# Nanobody replacements against a Triparma radical SAM protein

An acidic, largely helical surface poses a chemical problem: its carboxylates give up water reluctantly, and a binder must compensate them while fitting the small nonpolar patches in between. The site studied here was such a surface, on a radical SAM core domain-containing protein from Triparma. Every structure was a model, and every effect came from comparing predicted interfaces rather than from measurement.

Target sequence, possibly a single domain: MIYLATSPLPPGLIYHLGRSLYVSLTNTSVGLPLLLSRGPSFVMPESSNFSKLPDGYSPKPDQIVSAVNQLWTSDEFDDTGVTFAGAGDPLLELDTLISSANLLKSTNPSKSLTFRVNTNGLFLSPSSLASSLSSASITQVTVALNYATPSEYDSNMSPPEPTSFKTVCEFIEAFVEHDGIDKVTATCVDNGRVDVERVRSFAVDDLGVDEFKVRTYFG

Starting nanobody: QVQLVESGGGLVQAGGSLRLSCAASGYLSNIKGFGWYRQAPGKERELVAGILNVSGLTYYADSVKGRFTISRDNAKNTVYLQMNSLKPEDTAVYYCAASLYKIREPDYWGQGTQVTVSS

Folding the sequences together gives this model.
């Protein structure tokens, strides 16, 4: 008799970088997709098990929670939370994001869970958004900044109207200001055409981020 | 090293308007934002409005939304509070504040200016 003690993981839903689990909610982006900003040769490590979500698949909170809880039964992965990320921007699936985080907390009441999100930050009403996220223990955000001037940002990041460089700056500043957000990280891809140290100074000294990270460009 | 000087307070009838000014001077390069606070007799000081330096994003207390507008003139290093449709409940000492990190956690305060709204 063959039985499955655990179900196979839905394709494209979860990947990992080292011991850290990442959850994909959508392949859809706002502005330049985060993975494409890394360059035309960028490929996730084979060991990550990364793939895009299948066409037409919209992950539901129950599926996300079941998959994460299954992986947390092993000692292989960090079980203090997950990062919502992927090929698209998880903030486009806000209801699913919040519901999944809340369900993970309620099904793991003995854990002190903290959740993280990777985003382009091209969303209006960022103070209200920070309140919604923090209420679900999504208290760490990583924002793709990449550039420190409006002309560089707008020409390279393709922010859709009405969004712009002002939008991502409003997003970052609002999240830094918000009492419910524990960490704001800005990132910059070092593509050889941007003054990375100027972007660092702008992010840290002017926008007030907690952390700044440089990402490799794969040309 | 930051000085803040408020002006524009006074006595006004209900339904009237006032514009407060806050002239900022000193070492301002580390300031992340400015706020207007108020303190009515017997009450705690509360944030009324705030403005962040880089984006210009603004914040308002629910009690003043739609009636008060915070703004900034970077050339003059001056922060304004336009107060319209004033009510007796708006009577307070109004303080300008400047913050190194968060507008809810001010590092520098002005001396305050009295606003009195008569019925």
């Amino acid at each position: 008799m063959i039985y499955l003690a655990t179900s196979p993981l839905p394709p494209g839903l979860i990947y990992h970088l080292g011991r850290s689990l990442y959850v994909s909610l959508t392949n859809t982006s706002v502005g330049l997709p985060l993975l494409l900003s890394r360059g035309p040769s960028f490929v996730m490590p084979e060991s990550s098990n990364f793939s895009k979500l299948p066409d037409g698949y919209s992950p539901k909170p129950d599926q996300i929670v079941s998959a994460v809880n299954q992986l947390w039964t092993s000692d292989e992965f960090d079980d203090t939370g997950v990062t919502f990320a992927g090929a698209g921007d998880p903030l486009l699936e806000l209801d699913t994001l919040i519901s999944s985080a809340n369900l993970l907390k309620s099904t793991n009441p003995s854990k002190s869970l903290t959740f993280r999100v990777n985003t382009n930050g091209l969303f209006l009403s960022p103070s209200s958004l920070a309140s919604s996220l923090s209420s679900a223990s999504i208290t760490q955000v990583t924002v793709a900044l990449n550039y420190a001037t409006p002309s560089e940002y707008d020409s390279n990041m393709s922010p859709p109207e009405p969004t712009s460089f002002k939008t991502v700056c409003e997003f970052i500043e609002a999240f830094v200001e918000h009492d419910g957000i524990d960490k704001v990280t800005a990132t910059c891809v070092d593509n050889g055409r941007v003054d990375v140290e100027r972007v660092r100074s702008f992010a840290v000294d002017d926008l007030g981020v907690d952390e700044f990270k440089v990402r490799t460009y794969f040309g | 090293q930051v000085q803040l000087v408020e002006s524009g307070g006074g006595l006004v009838q209900a339904g009237g308007s006032l514009r407060l000014s806050c002239a900022a001077s000193g070492y301002l390069s580390n300031i992340k934002g400015f706020g207007w606070y108020r303190q009515a007799p017997g009450k705690e000081r509360e944030l009324v409005a705030g403005i962040l330096n880089v984006s210009g994003l603004t914040y308002y207390a629910d009690s003043v939304k739609g009636r008060f507008t915070i703004s900034r003139d970077n050339a003059k290093n001056t922060v304004y509070l336009q107060m319209n449709s004033l009510k007796p409940e708006d009577t307070a000492v109004y303080y300008c504040a400047a913050s190194l990190y968060k507008i809810r956690e001010p590092d520098y305060w002005g001396q305050g200016t009295q606003v009195t709204v008569s019925s």

Numbering runs sequentially along each chain, not by an antibody scheme. At the start, the binder's CDR2 lay against the target helix bearing E173 and E177, CDR3 reached E177 and D179, and CDR1 met D205 and D206. All replacements were in the binder, each made on the running best.

## L52V/E105R

In silico, L52V/E105R sharply lowered affinity. L52 in CDR2 had rested against target E173, and E105 in CDR3 had sat near the like-charged target D179. The variant could not be placed reliably, and this result alone could not assign the loss to either replacement.

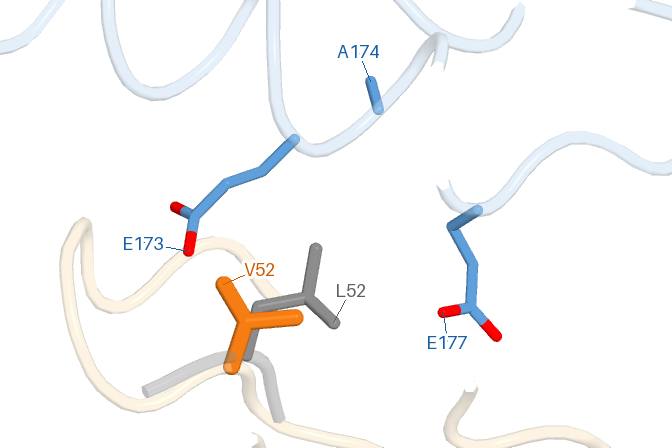
L52V near target E173, A174 and E177, with the old side chain gray, the new one orange and target residues blue. Throughout, dashed lines are the polar contacts of just the one model drawn; the text follows the consensus of the predictions, so the two can differ.

## S29G

The predicted effect of S29G was about neutral for binding. Neither serine nor glycine at this CDR1 position kept a contact with the target, and the replacement was not retained.

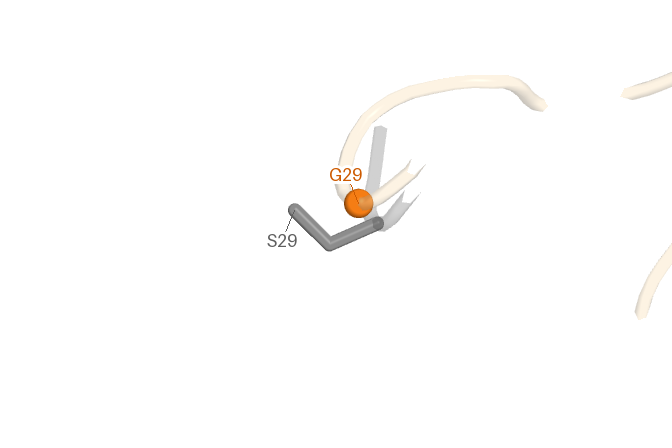
S29G, with no target residue close enough to draw.

## I103T

As a result of I103T, predicted affinity fell steeply. I103 in CDR3 had lain against target E177 and hydrogen-bonded to it through the backbone. Threonine left the binding mode uncertain, perhaps because a smaller, polar side chain supported that arrangement poorly.

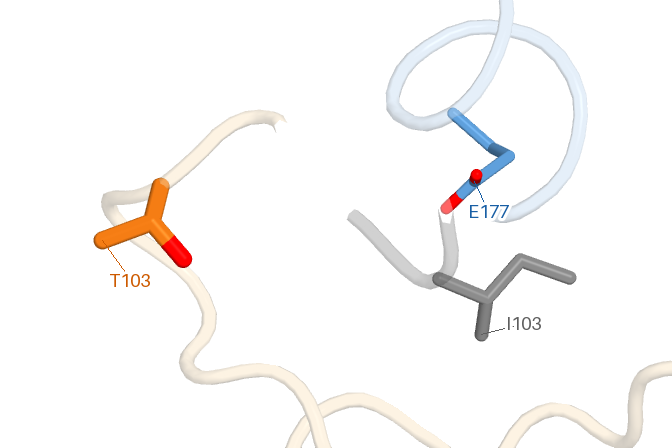
I103T beside target E177, with the variant laid onto the earlier design's pose.

## L57H

The modelled verdict on L57H was strongly detrimental. L57 in CDR2 had made a nonpolar contact with target A174. No dependable complex emerged with histidine, whose polar ring may have suited the alanine's methyl group badly.

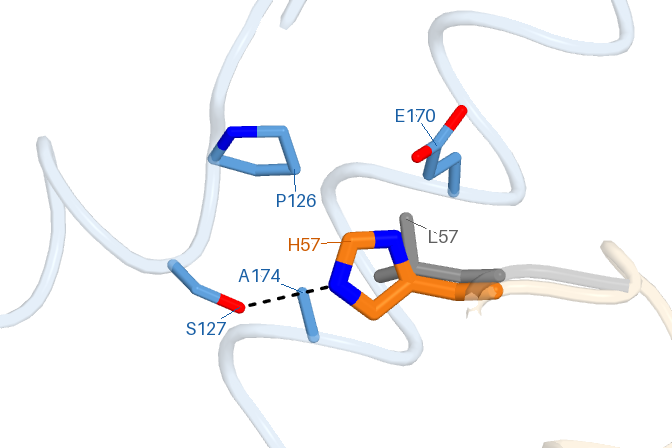
L57H near target P126, S127, E170 and A174.

## L57F

With L57F, the binder was predicted to bind far less readily. Leucine's contact with target A174 again gave way to an uncertain placement. Since phenylalanine is nonpolar, the two results together suggested a problem of shape, with flat rings fitting worse than leucine.

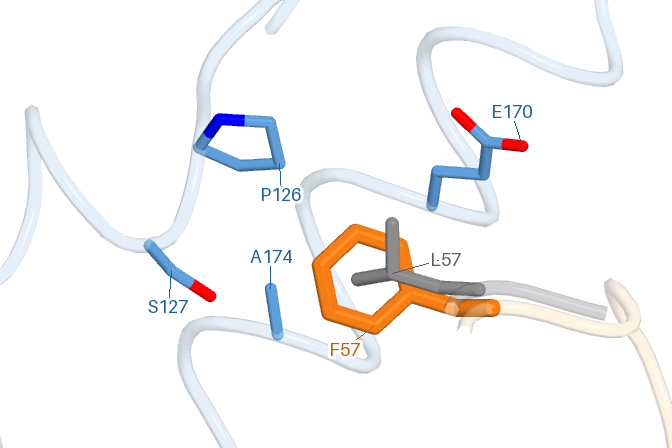
L57F near target P126, S127, E170 and A174.

## V54F/L57F

In the model, V54F/L57F greatly reduced affinity. V54 in CDR2 had nestled among target E173, F202, D206 and L207, while L57 touched A174. No reliable pose was found. L57F had done as much alone, so V54F could not be judged separately.

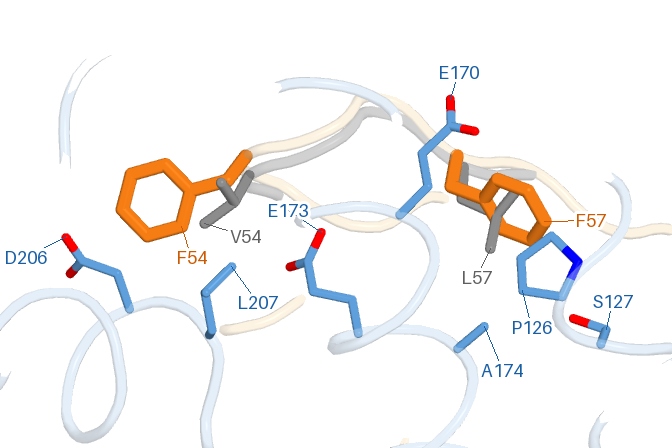
V54F/L57F laid onto the earlier design's pose, near target P126, S127, E170, E173, A174, D206 and L207.

## E105R

E105R had a favorable predicted effect on binding. Reversing the charge turned a likely repulsion from target D179 into a salt bridge, and this variant became the running best. The result also pointed to L52V as the likely liability in the earlier pair, perhaps because valine was too short to reach target E173.

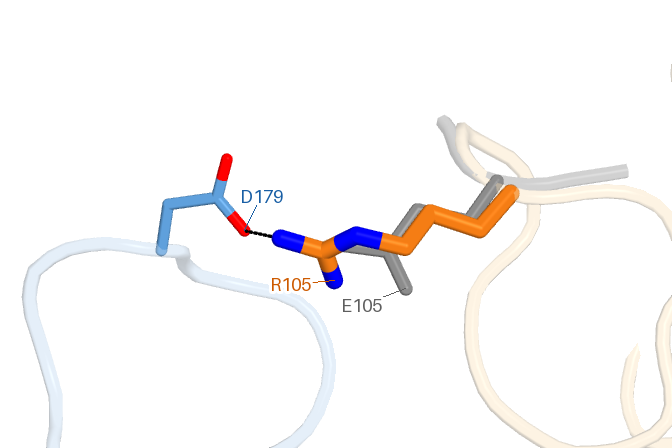
E105R beside target D179.

## N53I

Following N53I, computed affinity decreased. Asparagine and isoleucine at this CDR2 position both only grazed target E173, but neighboring V54 lost its backbone hydrogen bond to that glutamate. The branched, nonpolar side chain may have shifted the loop while offering the acidic surface nothing.

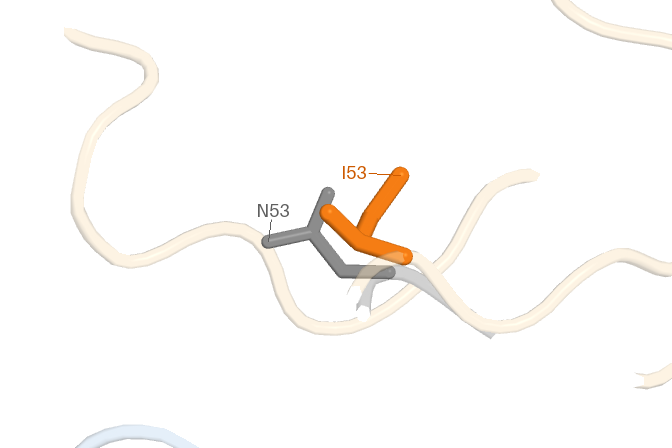
N53I, with no target residue close enough to draw.

## Y59R

Y59R was judged severely detrimental to predicted binding. Y59 in CDR2 had hydrogen-bonded to target S127 and leaned on E177. With arginine the binder had no settled placement, suggesting that positive charge alone could not substitute for the ring and its hydroxyl.

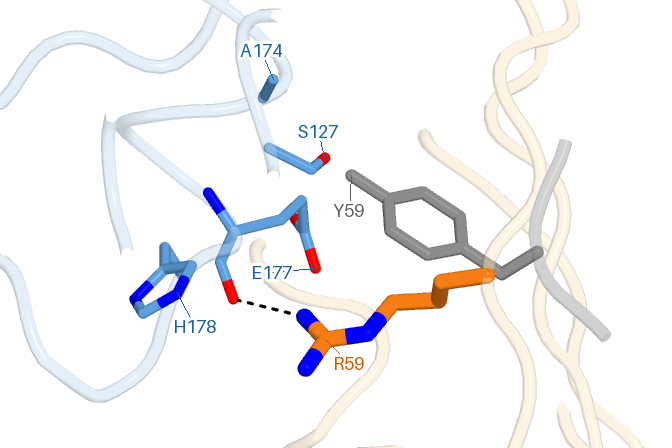
Y59R near target S127, A174, E177 and H178.

## V54Y

Carrying V54Y, the binder was expected to engage the target much less readily. Tyrosine touched target C169, E173, F202 and L207, but lacked valine's D206 contact and backbone hydrogen bond to E173. Binder S55 also lost its contacts with target K166 and E170, and Y59 its bond to S127. The large ring probably pushed CDR2 out of position.

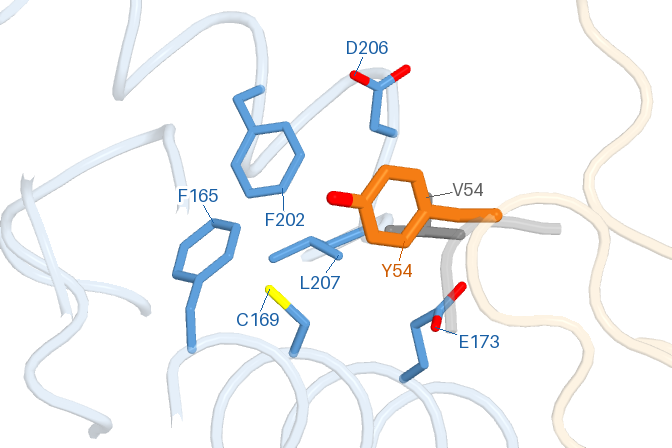
V54Y among target F165, C169, E173, F202, D206 and L207.

## N53K

In silico, N53K raised affinity. Where asparagine had merely brushed target E173, lysine made a backbone hydrogen bond to it and a salt bridge with D206. Binder K32 gained contact with target D205 and G208, and V54 with C169. A long cationic side chain apparently supplied the charge pairing that isoleucine could not. N53K joined E105R in the running best.

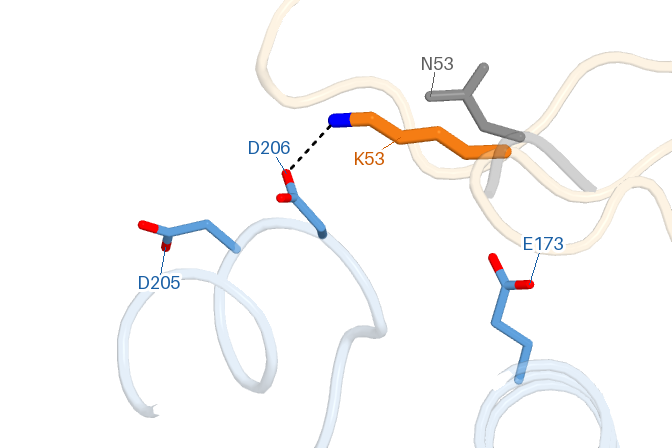
N53K near target E173, D205 and D206.

## Y59D

The computed effect of Y59D was strongly unfavorable for binding. Aspartate kept neither of tyrosine's contacts with target S127 and E177. Binder K32 also lost its packing against target D205 and D206, and V54 against C169. As with arginine, losing the tyrosine seemed to unsettle the wider interface.

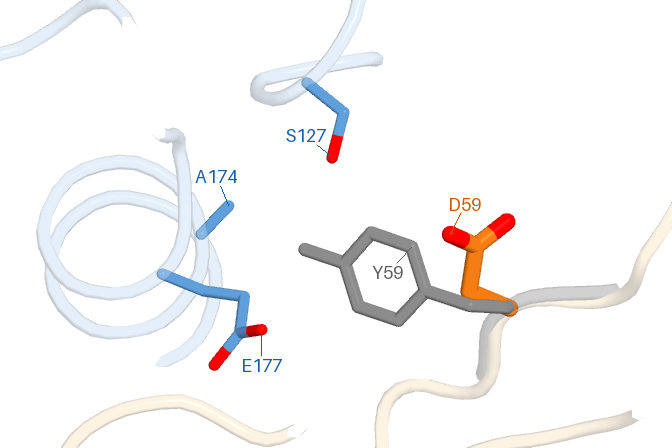
Y59D near target S127, A174 and E177.

## S29G with N53K/E105R

After S29G on this background, predicted affinity roughly held. Serine and glycine each just skimmed target D205, so little was at stake, and the running best kept serine.

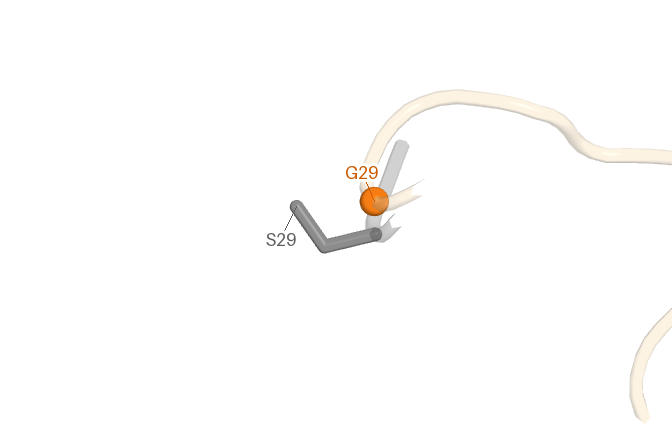
S29G, with no target residue near enough to show.

## Y101E/R105N

Y101E/R105N came out as largely inconsequential for modelled binding and was not kept. Y101 in CDR3 had lightly touched target V176, E177 and D210, whereas glutamate only brushed E177. Asparagine gave up the salt bridge to target D179, and binder K32 lost contact with G208. Removing the original repulsion at 105 may have mattered more than the bridge, although the two replacements could have offset each other.

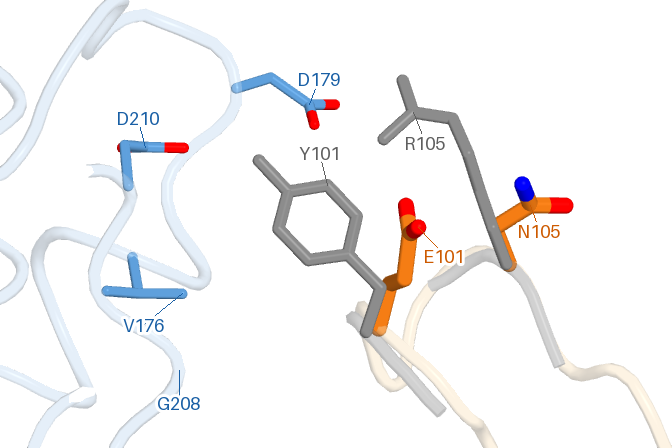
Y101E/R105N near target V176, D179, G208 and D210.

## R105P

With R105P, the binder was predicted to associate far less readily. Arginine had paired with target D179, whereas proline yielded no trustworthy complex. Because asparagine had been tolerated alongside Y101E, the likelier cause was proline's constraint on the CDR3 backbone.

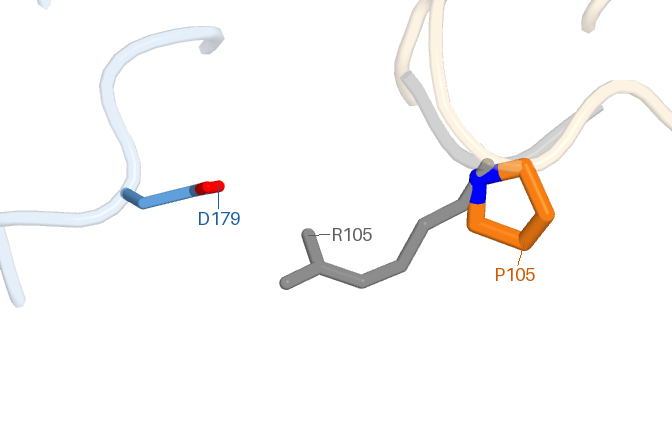
R105P beside target D179.

## L52R/Y59D

In the model, L52R/Y59D increased affinity, and the pair became the running best. R52 kept leucine's packing against target E173 and added salt bridges to E173 and E177, plus a hydrogen bond to the L207 backbone. D59 again lacked tyrosine's contacts. Binder K53 settled against target D206, and Y101 gained packing on V176 and a hydrogen bond to D210, while R104 lost a salt bridge it had been making with E177.

Y59D alone had been very costly, so arginine's reach into the acidic cluster plausibly drove the gain. L52R was never tried alone, however, leaving open whether D59 helped it or was merely tolerated.

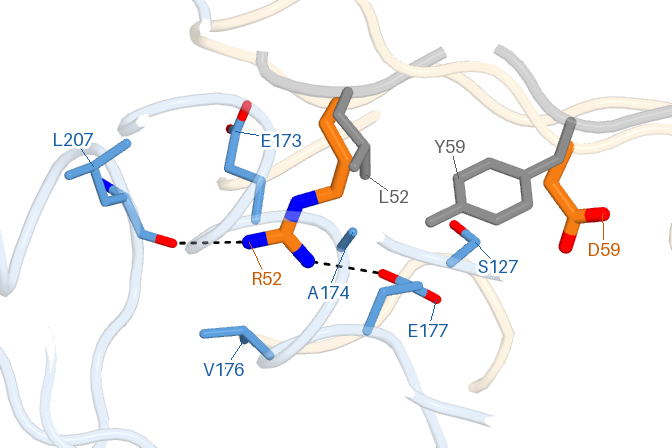
L52R/Y59D near target S127, E173, A174, V176, E177 and L207.

## The resulting design

The best design overall carried L52R/N53K/Y59D/E105R. Its interface was modelled with confidence, and its predicted binding was far better than that of the starting nanobody.

Final sequence: QVQLVESGGGLVQAGGSLRLSCAASGYLSNIKGFGWYRQAPGKERELVAGIRKVSGLTDYADSVKGRFTISRDNAKNTVYLQMNSLKPEDTAVYYCAASLYKIRRPDYWGQGTQVTVSS

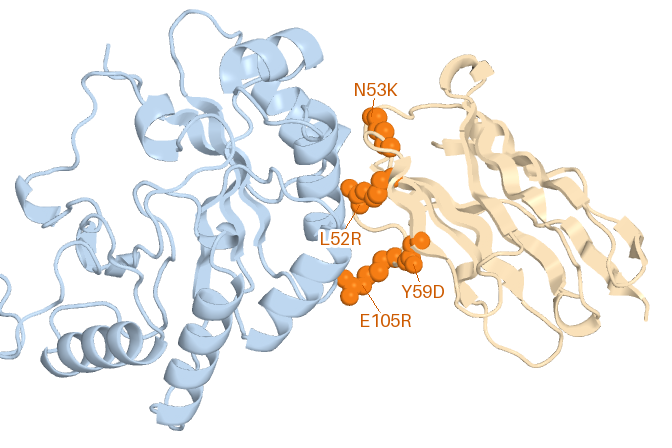
The final complex, with the target pale blue, the binder pale orange and the side chains that differ from the start as orange spheres.

## What the target wants from a binder

The predictions favored long cationic side chains placed beside particular target carboxylates: binder R52 at E173 and E177, K53 at D206, and K102 and R105 at D179. Position 105 appeared the more forgiving, provided glutamate and proline were avoided.

Between those charges, the models preferred aliphatic side chains of the original size: binder V54 against target C169, F202 and L207, L57 against A174, and I103 against E177. Hydrogen bonds from binder K32 to the target D205 backbone, S55 to K166 and E173, and the I103 and R104 backbone to E177 completed the core. Position 29 mattered little.

The predictions disfavored rings at 54 or 57, threonine at 103, isoleucine at 53 and probably valine at 52. They favored keeping Y59, whose loss was tolerated only when aspartate arrived together with R52.